Tuning a nanobody against 7,8-dihydroneopterin aldolase

A phenylalanine on a helix of the target, 7,8-dihydroneopterin aldolase from Alteromonadaceae, offers its ring to a nanobody at a site that also takes in nearby loops and strands. Every structure and outcome here comes from computer prediction rather than laboratory measurement.

Target sequence: MTSPIAHSDRVLIRNLQLDVLIGVYDFERLAPQRVIFEVDLHTDCRPAGLSDNVVDAVNYAQVTDVITKISVASEYQLLEALAEDVATQVLAQFSTVSCIDITIHKPDIMPNDVKVAIAISRTRAAQY

Starting nanobody: QVQLQESGGGLEQAGDSLRLSCAASGLTSNIIVAGWFRQAPGKEREFVAYIYWSSGRTYYTNSVKGRFTISRDNAKNTVYLQMNSLKPEDTAVYYCARIVDGKDSFSWEDGAYWGQGTQVTVSS

Backbone model:
Amino acid sequence: MTSPIAHSDRVLIRNLQLDVLIGVYDFERLAPQRVIFEVDLHTDCRPAGLSDNVVDAVNYAQVTDVITKISVASEYQLLEALAEDVATQVLAQFSTVSCIDITIHKPDIMPNDVKVAIAISRTRAAQY
Amino acid sequence: QVQLQESGGGLEQAGDSLRLSCAASGLTSNIIVAGWFRQAPGKEREFVAYIYWSSGRTYYTNSVKGRFTISRDNAKNTVYLQMNSLKPEDTAVYYCARIVDGKDSFSWEDGAYWGQGTQVTVSS
Repeated sequence: MTSPIAHSDRVLIRNLQLDVLIGVYDFERLAPQRVIFEVDLHTDCRPAGLSDNVVDAVNYAQVTDVITKISVASEYQLLEALAEDVATQVLAQFSTVSCIDITIHKPDIMPNDVKVAIAISRTRAAQY
Repeated sequence: QVQLQESGGGLEQAGDSLRLSCAASGLTSNIIVAGWFRQAPGKEREFVAYIYWSSGRTYYTNSVKGRFTISRDNAKNTVYLQMNSLKPEDTAVYYCARIVDGKDSFSWEDGAYWGQGTQVTVSS
């Protein structure tokens, strides 16, 4: 029987650079721009750690592929809308992910090298 | 008064190179993006290339990828279009444009400063 102490294990995706059609400016609708994803997938890593079997892990390559396919096919204006769509689909497709934290950067848009990003967190609702 | 001045247009033969320049005067706002557009006779103006001023990241329409290069010189407040391997289909009036912060519109048409255009003609 495991301890009642809550786990904070995560699978991390960092520096996922994609070219995405995003934003409200006319130039942003003409061509994709670079965005950078940082994603935390909250999951219990102990089963994979004990078995050393990939079937017991969150497959971060498959998660990355899902994020890529959603993002490069999308035409959202707002980063918040893209992030919401990604969160919804990842939680739906990866049942062992209990929470997803997503940060999306638009590194090129602001003058004077100002960096802007949005960050959201979405938790799978408890089932009864 | 903000003014954009294109230069470097002319008559070239297919396969030749040409460099366009666009210098700005009177511009006090921070530049978000600078771009080049072109308009051939009887056609709508089309996007050619743009550059994010801060990062230097560039984007091109498919028909010019690998042949044209947009760049900028921040110190001279100038944007360039290097046009290599010219084709007769590149014949057009070339316009530079800039979007700056603090404008009320997000569009090139209403929210940008435009140059007067420079003719590029490519003969076969």

Numbering runs sequentially along each chain, without antibody conventions. All mutations are in the nanobody, and each trial is compared with the parent, the best design so far.

Trial 1. Problem: Classify the variant with V to I at position 33 and F to Y at position 106 as affinity-enhancing, affinity-reducing or neutral. Solution: Affinity-reducing, by prediction. Position 33, in CDR1, still rests on target F27. In CDR3, Y106 trades target V24 for F27, and its backbone hydrogen bond shifts from target D26 to F27. Binder Y59 and S107 gain contacts, but binder Y50 loses its hold on F27 and binder F47 leaves target L30. This rearrangement may be the cost. The parent stays.

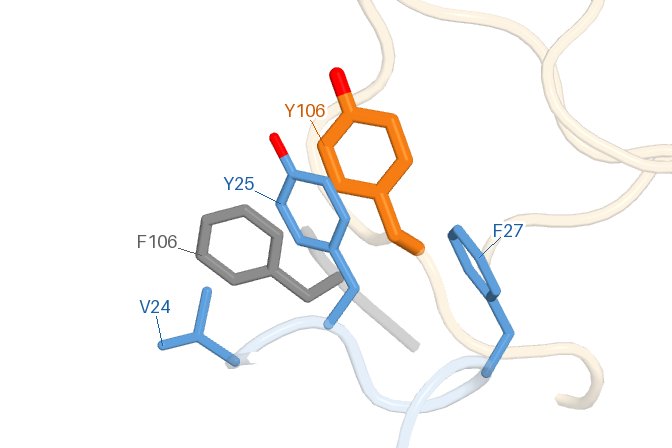
F to Y at position 106 near target V24, Y25 and F27, with the old side chain gray, the new one orange and target residues blue. The close-ups each come from a single predicted structure, whose polar contacts are dashed; only those that persist from model to model count as bonds in the text.

Trial 2. Problem: Rate Y to D at position 50 as positive, negative or null for affinity. Solution: Strongly negative, in the prediction. In the parent's CDR2, Y50 lies against target F27 and A31 and hydrogen-bonds to the F27 backbone. The variant cannot be placed reliably. A short, charged aspartate probably cannot replace a ring on this nonpolar surface, and the mutation is dropped.

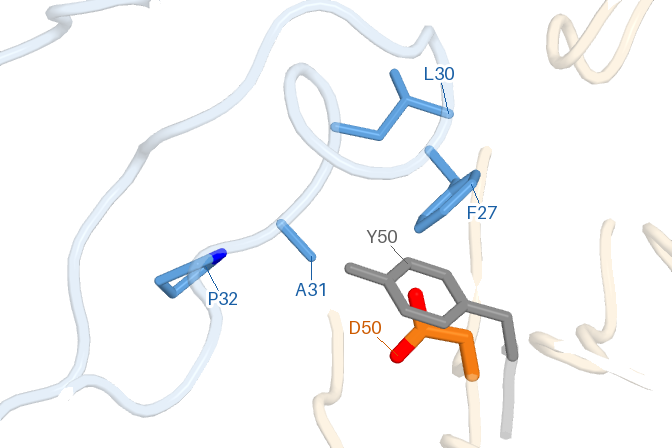
Y to D at position 50, with target F27, L30, A31 and P32.

Trial 3. Problem: With N to H at position 30 and V to M at position 33, would you expect a stronger or weaker binder? Solution: Much weaker, as modelled. These CDR1 residues of the parent touch target P111 and F27, respectively. Both replacements are longer and could crowd the interface, but with no dependable model of the complex, neither can be singled out. Both are discarded.

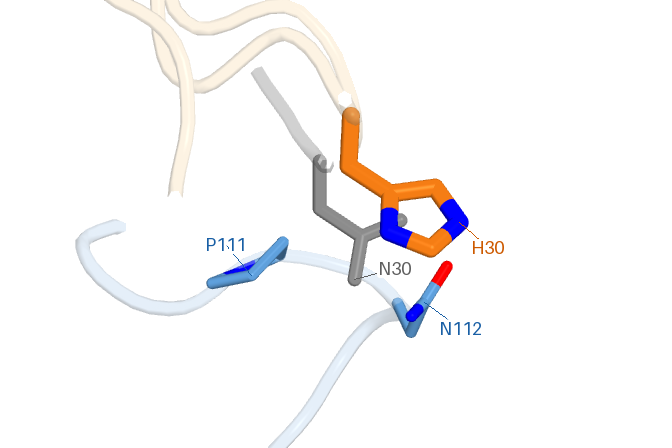
N to H at position 30, with target P111 and N112.

Trial 4. Problem: In which direction do S to L at position 54 and R to G at position 57 push predicted binding? Solution: Sharply downward. In the parent's CDR2, S54 hydrogen-bonds to the backbone of target D113, while R57 forms salt bridges with target D19 and D108 and lies against R34 and D108. The variant's placement is uncertain. Leucine lacks the hydroxyl, and glycine leaves no side chain to pack, so either may contribute. The parent stands.

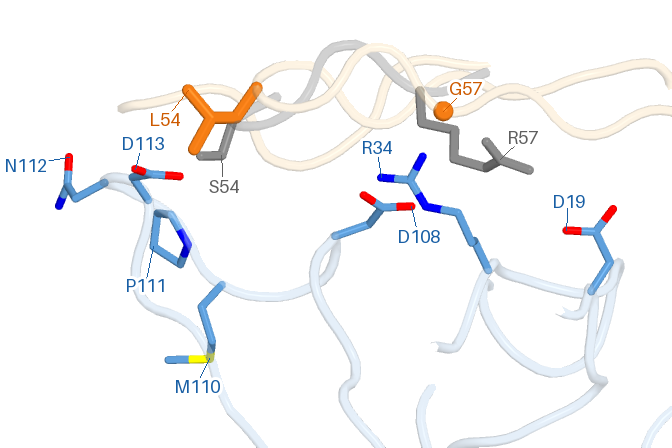
S to L at position 54 and R to G at position 57, with target D19, R34, D108 and M110 through D113.

Trial 5. Problem: How would you classify the effect on affinity of S to R at position 54 with F to L at position 106? Solution: Affinity-reducing, the prediction says, with no trustworthy binding geometry. Arginine replaces the small serine that bonds to target D113, and leucine removes the ring lying on target V24 and Y25. Lost aromatic packing is a plausible cause, though the pair cannot be separated. Neither is kept.

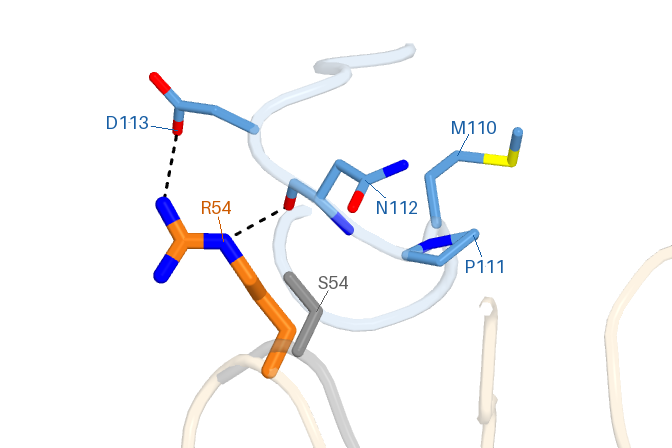
S to R at position 54, with target M110, P111, N112 and D113.

Trial 6. Problem: Rate Y to F at position 52 plus F to K at position 106 for affinity. Solution: Negative, most likely; the prediction also fails to settle on a complex. The parent's Y52, in CDR2, meets target F27, D108 and I109, and phenylalanine removes only its hydroxyl. Lysine is the more drastic change, putting a charge where a ring covers target V24 and Y25, but either could be responsible. The parent is retained.

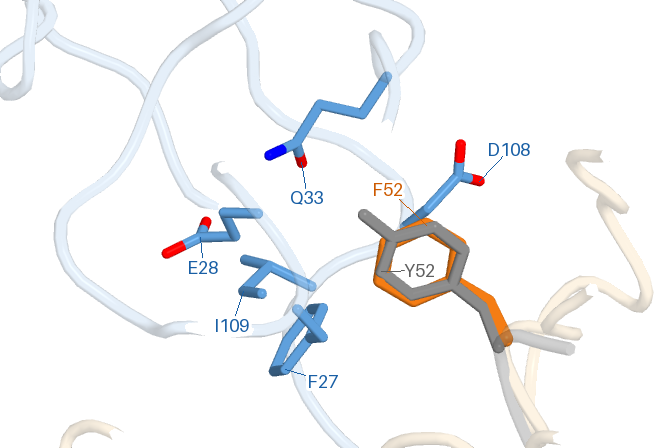
Y to F at position 52, with target F27, E28, Q33, D108 and I109.

Trial 7. Problem: Would S to H at position 55 and S to R at position 107 make a stronger or weaker binder? Solution: Weaker, by prediction. The parent's S55, in CDR2, sits against target D108 and hydrogen-bonds to it, while S107, in CDR3, only grazes target D26. Larger side chains may not fit, although the variant's position is too uncertain to show this. Both serines stay.

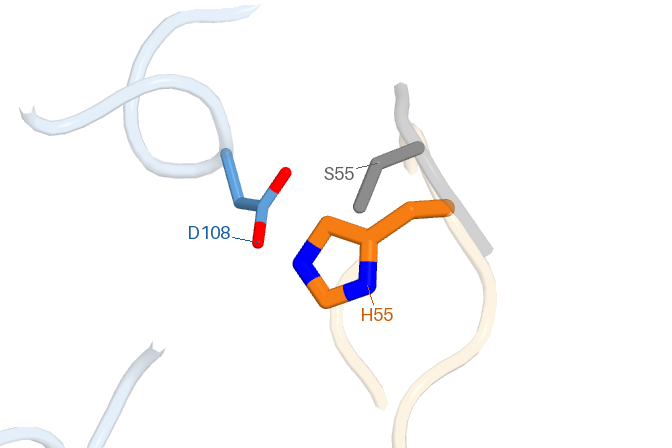
S to H at position 55, with target D108.

Trial 8. Problem: In which direction does S to Y at position 54 push binding? Solution: Nowhere; predicted binding stays about level. The serine's hydrogen bond to the backbone of target D113 gives way to a ring resting on target N112. The position evidently has room, so bulk at 54 alone seems an unlikely explanation for trials 4 and 5. The parent remains.

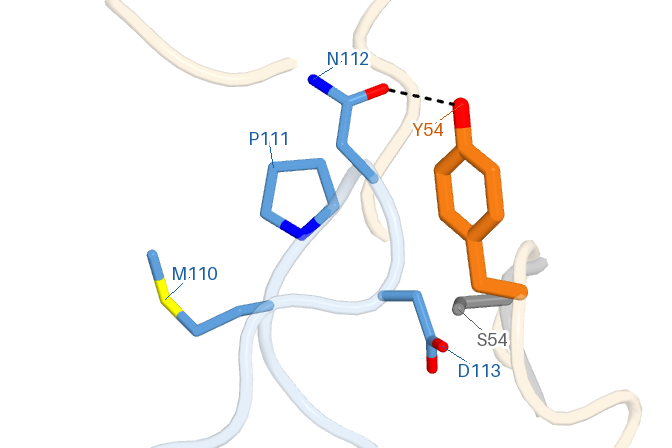
S to Y at position 54, with target M110, P111, N112 and D113.

Trial 9. Problem: Classify V to L at position 33 with R to D at position 57 by its effect on affinity. Solution: Affinity-reducing, as computed, and no reliable complex emerges. Aspartate puts a negative charge where arginine pairs with target D19 and D108, inviting repulsion. Leucine also changes the shape presented to target F27 and may share the blame. Neither is adopted.

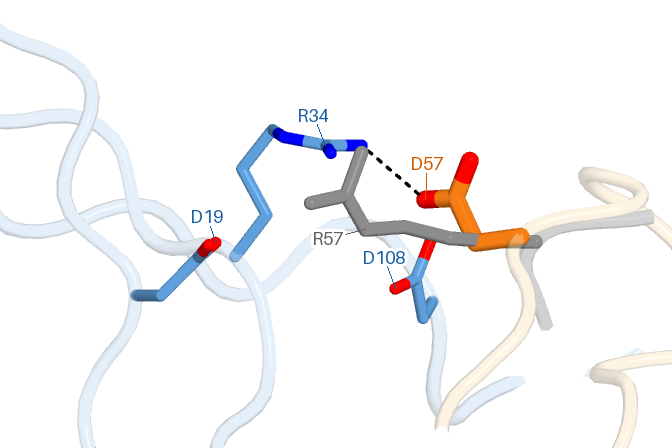
R to D at position 57, with target D19, R34 and D108.

Trial 10. Problem: Rate I to F at position 99 as positive, negative or null for affinity. Solution: Positive, by prediction. This CDR3 residue touches target Y25 and F27 both before and after, but now offers a ring to those two rings. Binder F37, in the framework, and binder W108, in CDR3, also gain contact with target L30. The broader side chain probably helps this nonpolar patch fit more closely. The variant becomes the parent.

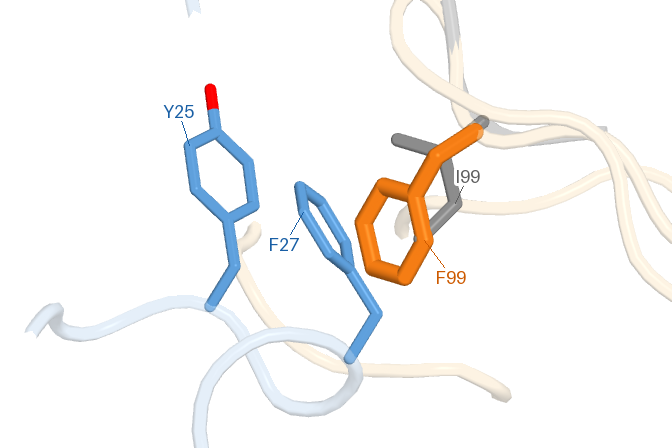
I to F at position 99, with target Y25 and F27.

Trial 11. Problem: If R to M at position 57 were made, would you expect a stronger or weaker binder? Solution: Neither; the prediction is comparable to before. Methionine still lies against target R34 and D108. It gives up the salt bridge to target D19 but also removes a positive charge near the positive R34, and these effects may cancel. Packing by a long side chain could matter more here than positive charge. The parent keeps R57.

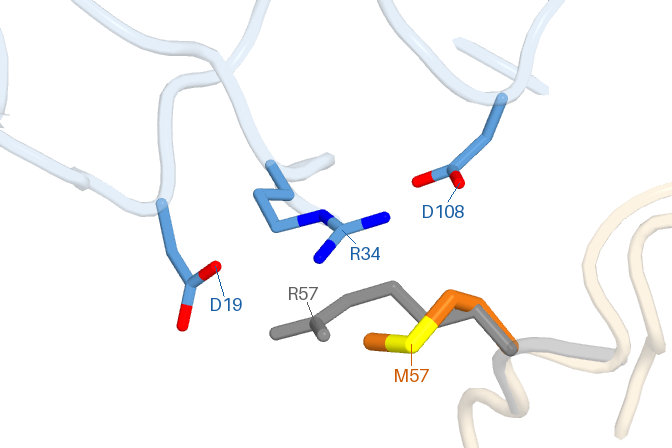
R to M at position 57, with target D19, R34 and D108.

Trial 12. Problem: Which way do Y to W at position 59 and F to L at position 99 push predicted binding? Solution: Steeply downward. Beside CDR2's other contacts, W59 keeps target A31, P32 and Q33, adds D19, and moves its hydrogen bond from the backbone of target R34 to that of P32. L99 still touches target Y25 and F27, but binder F37 and W108 lose target L30. That undoes the contacts gained in trial 10, suggesting the ring at 99 matters, though tryptophan may also hurt. Both are rejected.

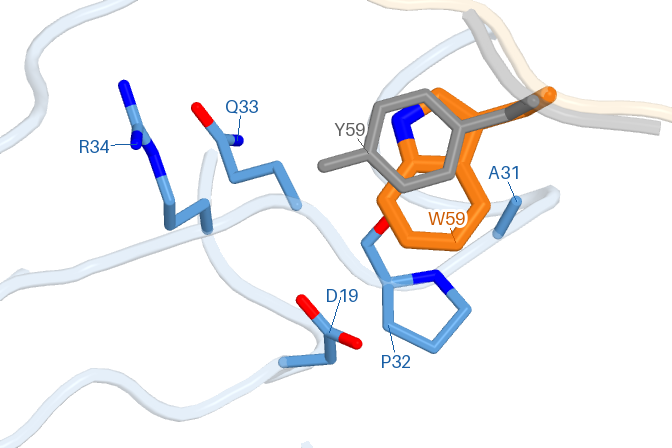
Y to W at position 59, with target D19, A31, P32, Q33 and R34.

Trial 13. Problem: Classify the variant with V to I at position 33 and D to Q at position 101 for affinity. Solution: Neutral, as modelled. I33 stays on target F27, and in CDR3, Q101 settles against target P111, which this parent's aspartate only brushes. Binder N30 gains a hydrogen bond to target N112, while binder Y50 loses its packing and hydrogen bond with F27. Gains and losses seem to balance, and the parent is unchanged.

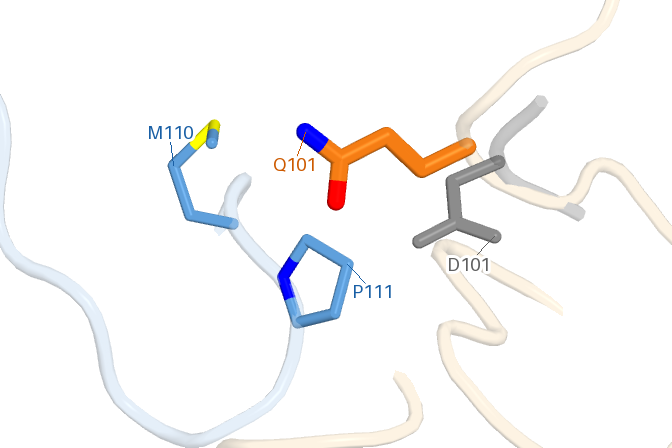
D to Q at position 101, with target M110 and P111.

Trial 14. Problem: Rate Y to A at position 59 with D to S at position 104 for affinity. Solution: Positive, the prediction says. Binder Y59 lies along target A31, P32 and Q33 and hydrogen-bonds to the R34 backbone, whereas alanine scarcely reaches A31. Position 104, in CDR3, has no lasting target contact in either form. The contacts do not explain the gain, and neither mutation can be credited alone. Both pass into the new parent.

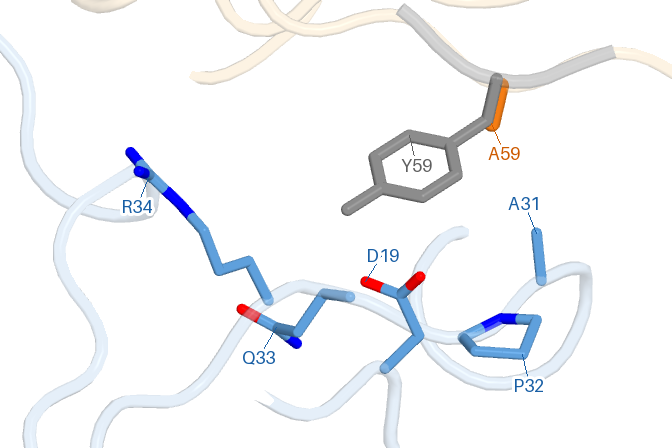
Y to A at position 59, with target D19, A31, P32, Q33 and R34.

Trial 15. Problem: Would V to I at position 33, made alone, give a stronger or weaker binder? Solution: Neither; predicted binding is much as before. Both branched, nonpolar side chains rest on target F27, and the extra carbon finds no new partner. This hints that the tyrosine at 106 caused the loss in trial 1, although that parent differs. Valine stays in place.

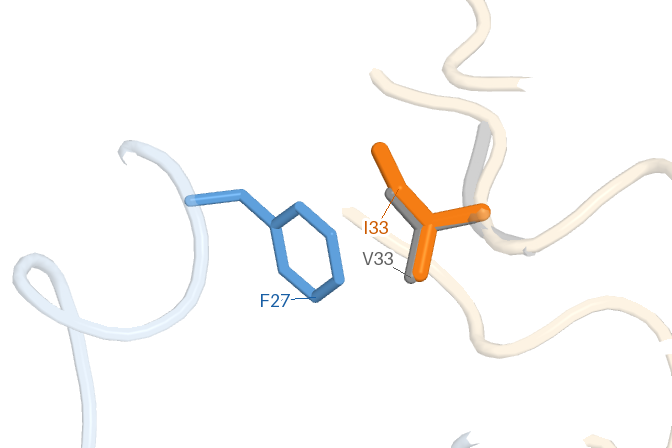
V to I at position 33, with target F27.

Trial 16. Problem: In which direction do V to I at position 33 and G to A at position 111 push predicted binding? Solution: Upward. I33 again meets target F27, and binder position 111, in CDR3, makes no persistent target contact before or after. Binder F47 gains target A31 and binder S54 gains target P111, while binder Y50 loses its hydrogen bond to the F27 backbone and binder R57 its salt bridge to target D108. Since isoleucine alone is neutral on this parent, the gain points to alanine or the combination, perhaps through a stiffer loop. Both are carried forward.

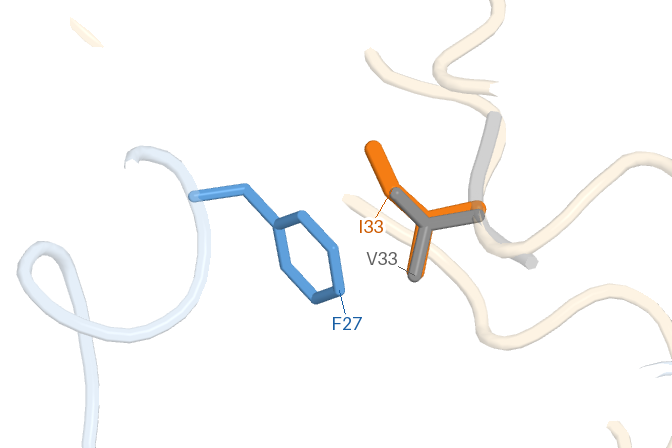
V to I at position 33, with target F27.

Trial 17. Problem: Classify D to E at position 101 as affinity-enhancing, affinity-reducing or neutral. Solution: Neutral, by prediction. Both acids rest against target P111, so the longer side chain keeps the same charge and partner and apparently adds little. The parent stays.

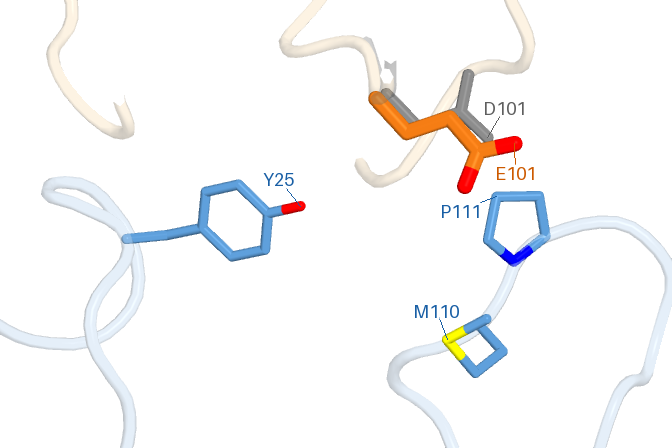
D to E at position 101, with target Y25, M110 and P111.

The best design overall comes from trial 16. It carries I33, A59, F99, S104 and A111, has a confidently modelled interface, and is predicted to bind far better than the starting nanobody.

Final nanobody: QVQLQESGGGLEQAGDSLRLSCAASGLTSNIIIAGWFRQAPGKEREFVAYIYWSSGRTAYTNSVKGRFTISRDNAKNTVYLQMNSLKPEDTAVYYCARFVDGKSSFSWEDAAYWGQGTQVTVSS

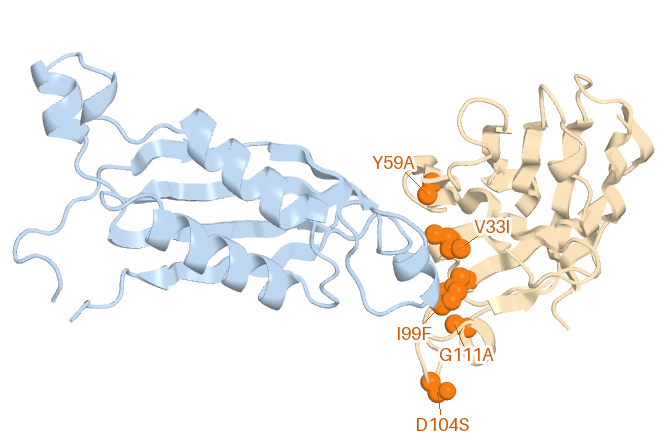
The final complex, with the target pale blue, the nanobody pale orange and the side chains that differ from the start shown as orange spheres.

The predictions favor a nonpolar, largely aromatic pocket around target F27, built from binder I32, valine or isoleucine at 33, Y50, Y52, F99 and W108. Phenylalanine at 99 is the one gain traced to a single mutation. Binder F37, F47 and W108 cover target L30, while binder F106 covers target V24 and Y25 and pairs its backbone with target D26. Around this core, binder S55 hydrogen-bonds to target D108, and position 57 suits a long side chain, arginine or methionine, against target R34 and D108.

The predictions tolerate tyrosine at binder position 54 and glutamate at 101, and favor alanine at 59 with serine at 104, and alanine at 111 with isoleucine at 33. They argue most directly against aspartate at 50. On the less certain evidence of paired mutations, they also discourage replacing F99 or F106, enlarging 59 to tryptophan, putting leucine or methionine at 33, and placing glycine or aspartate at 57.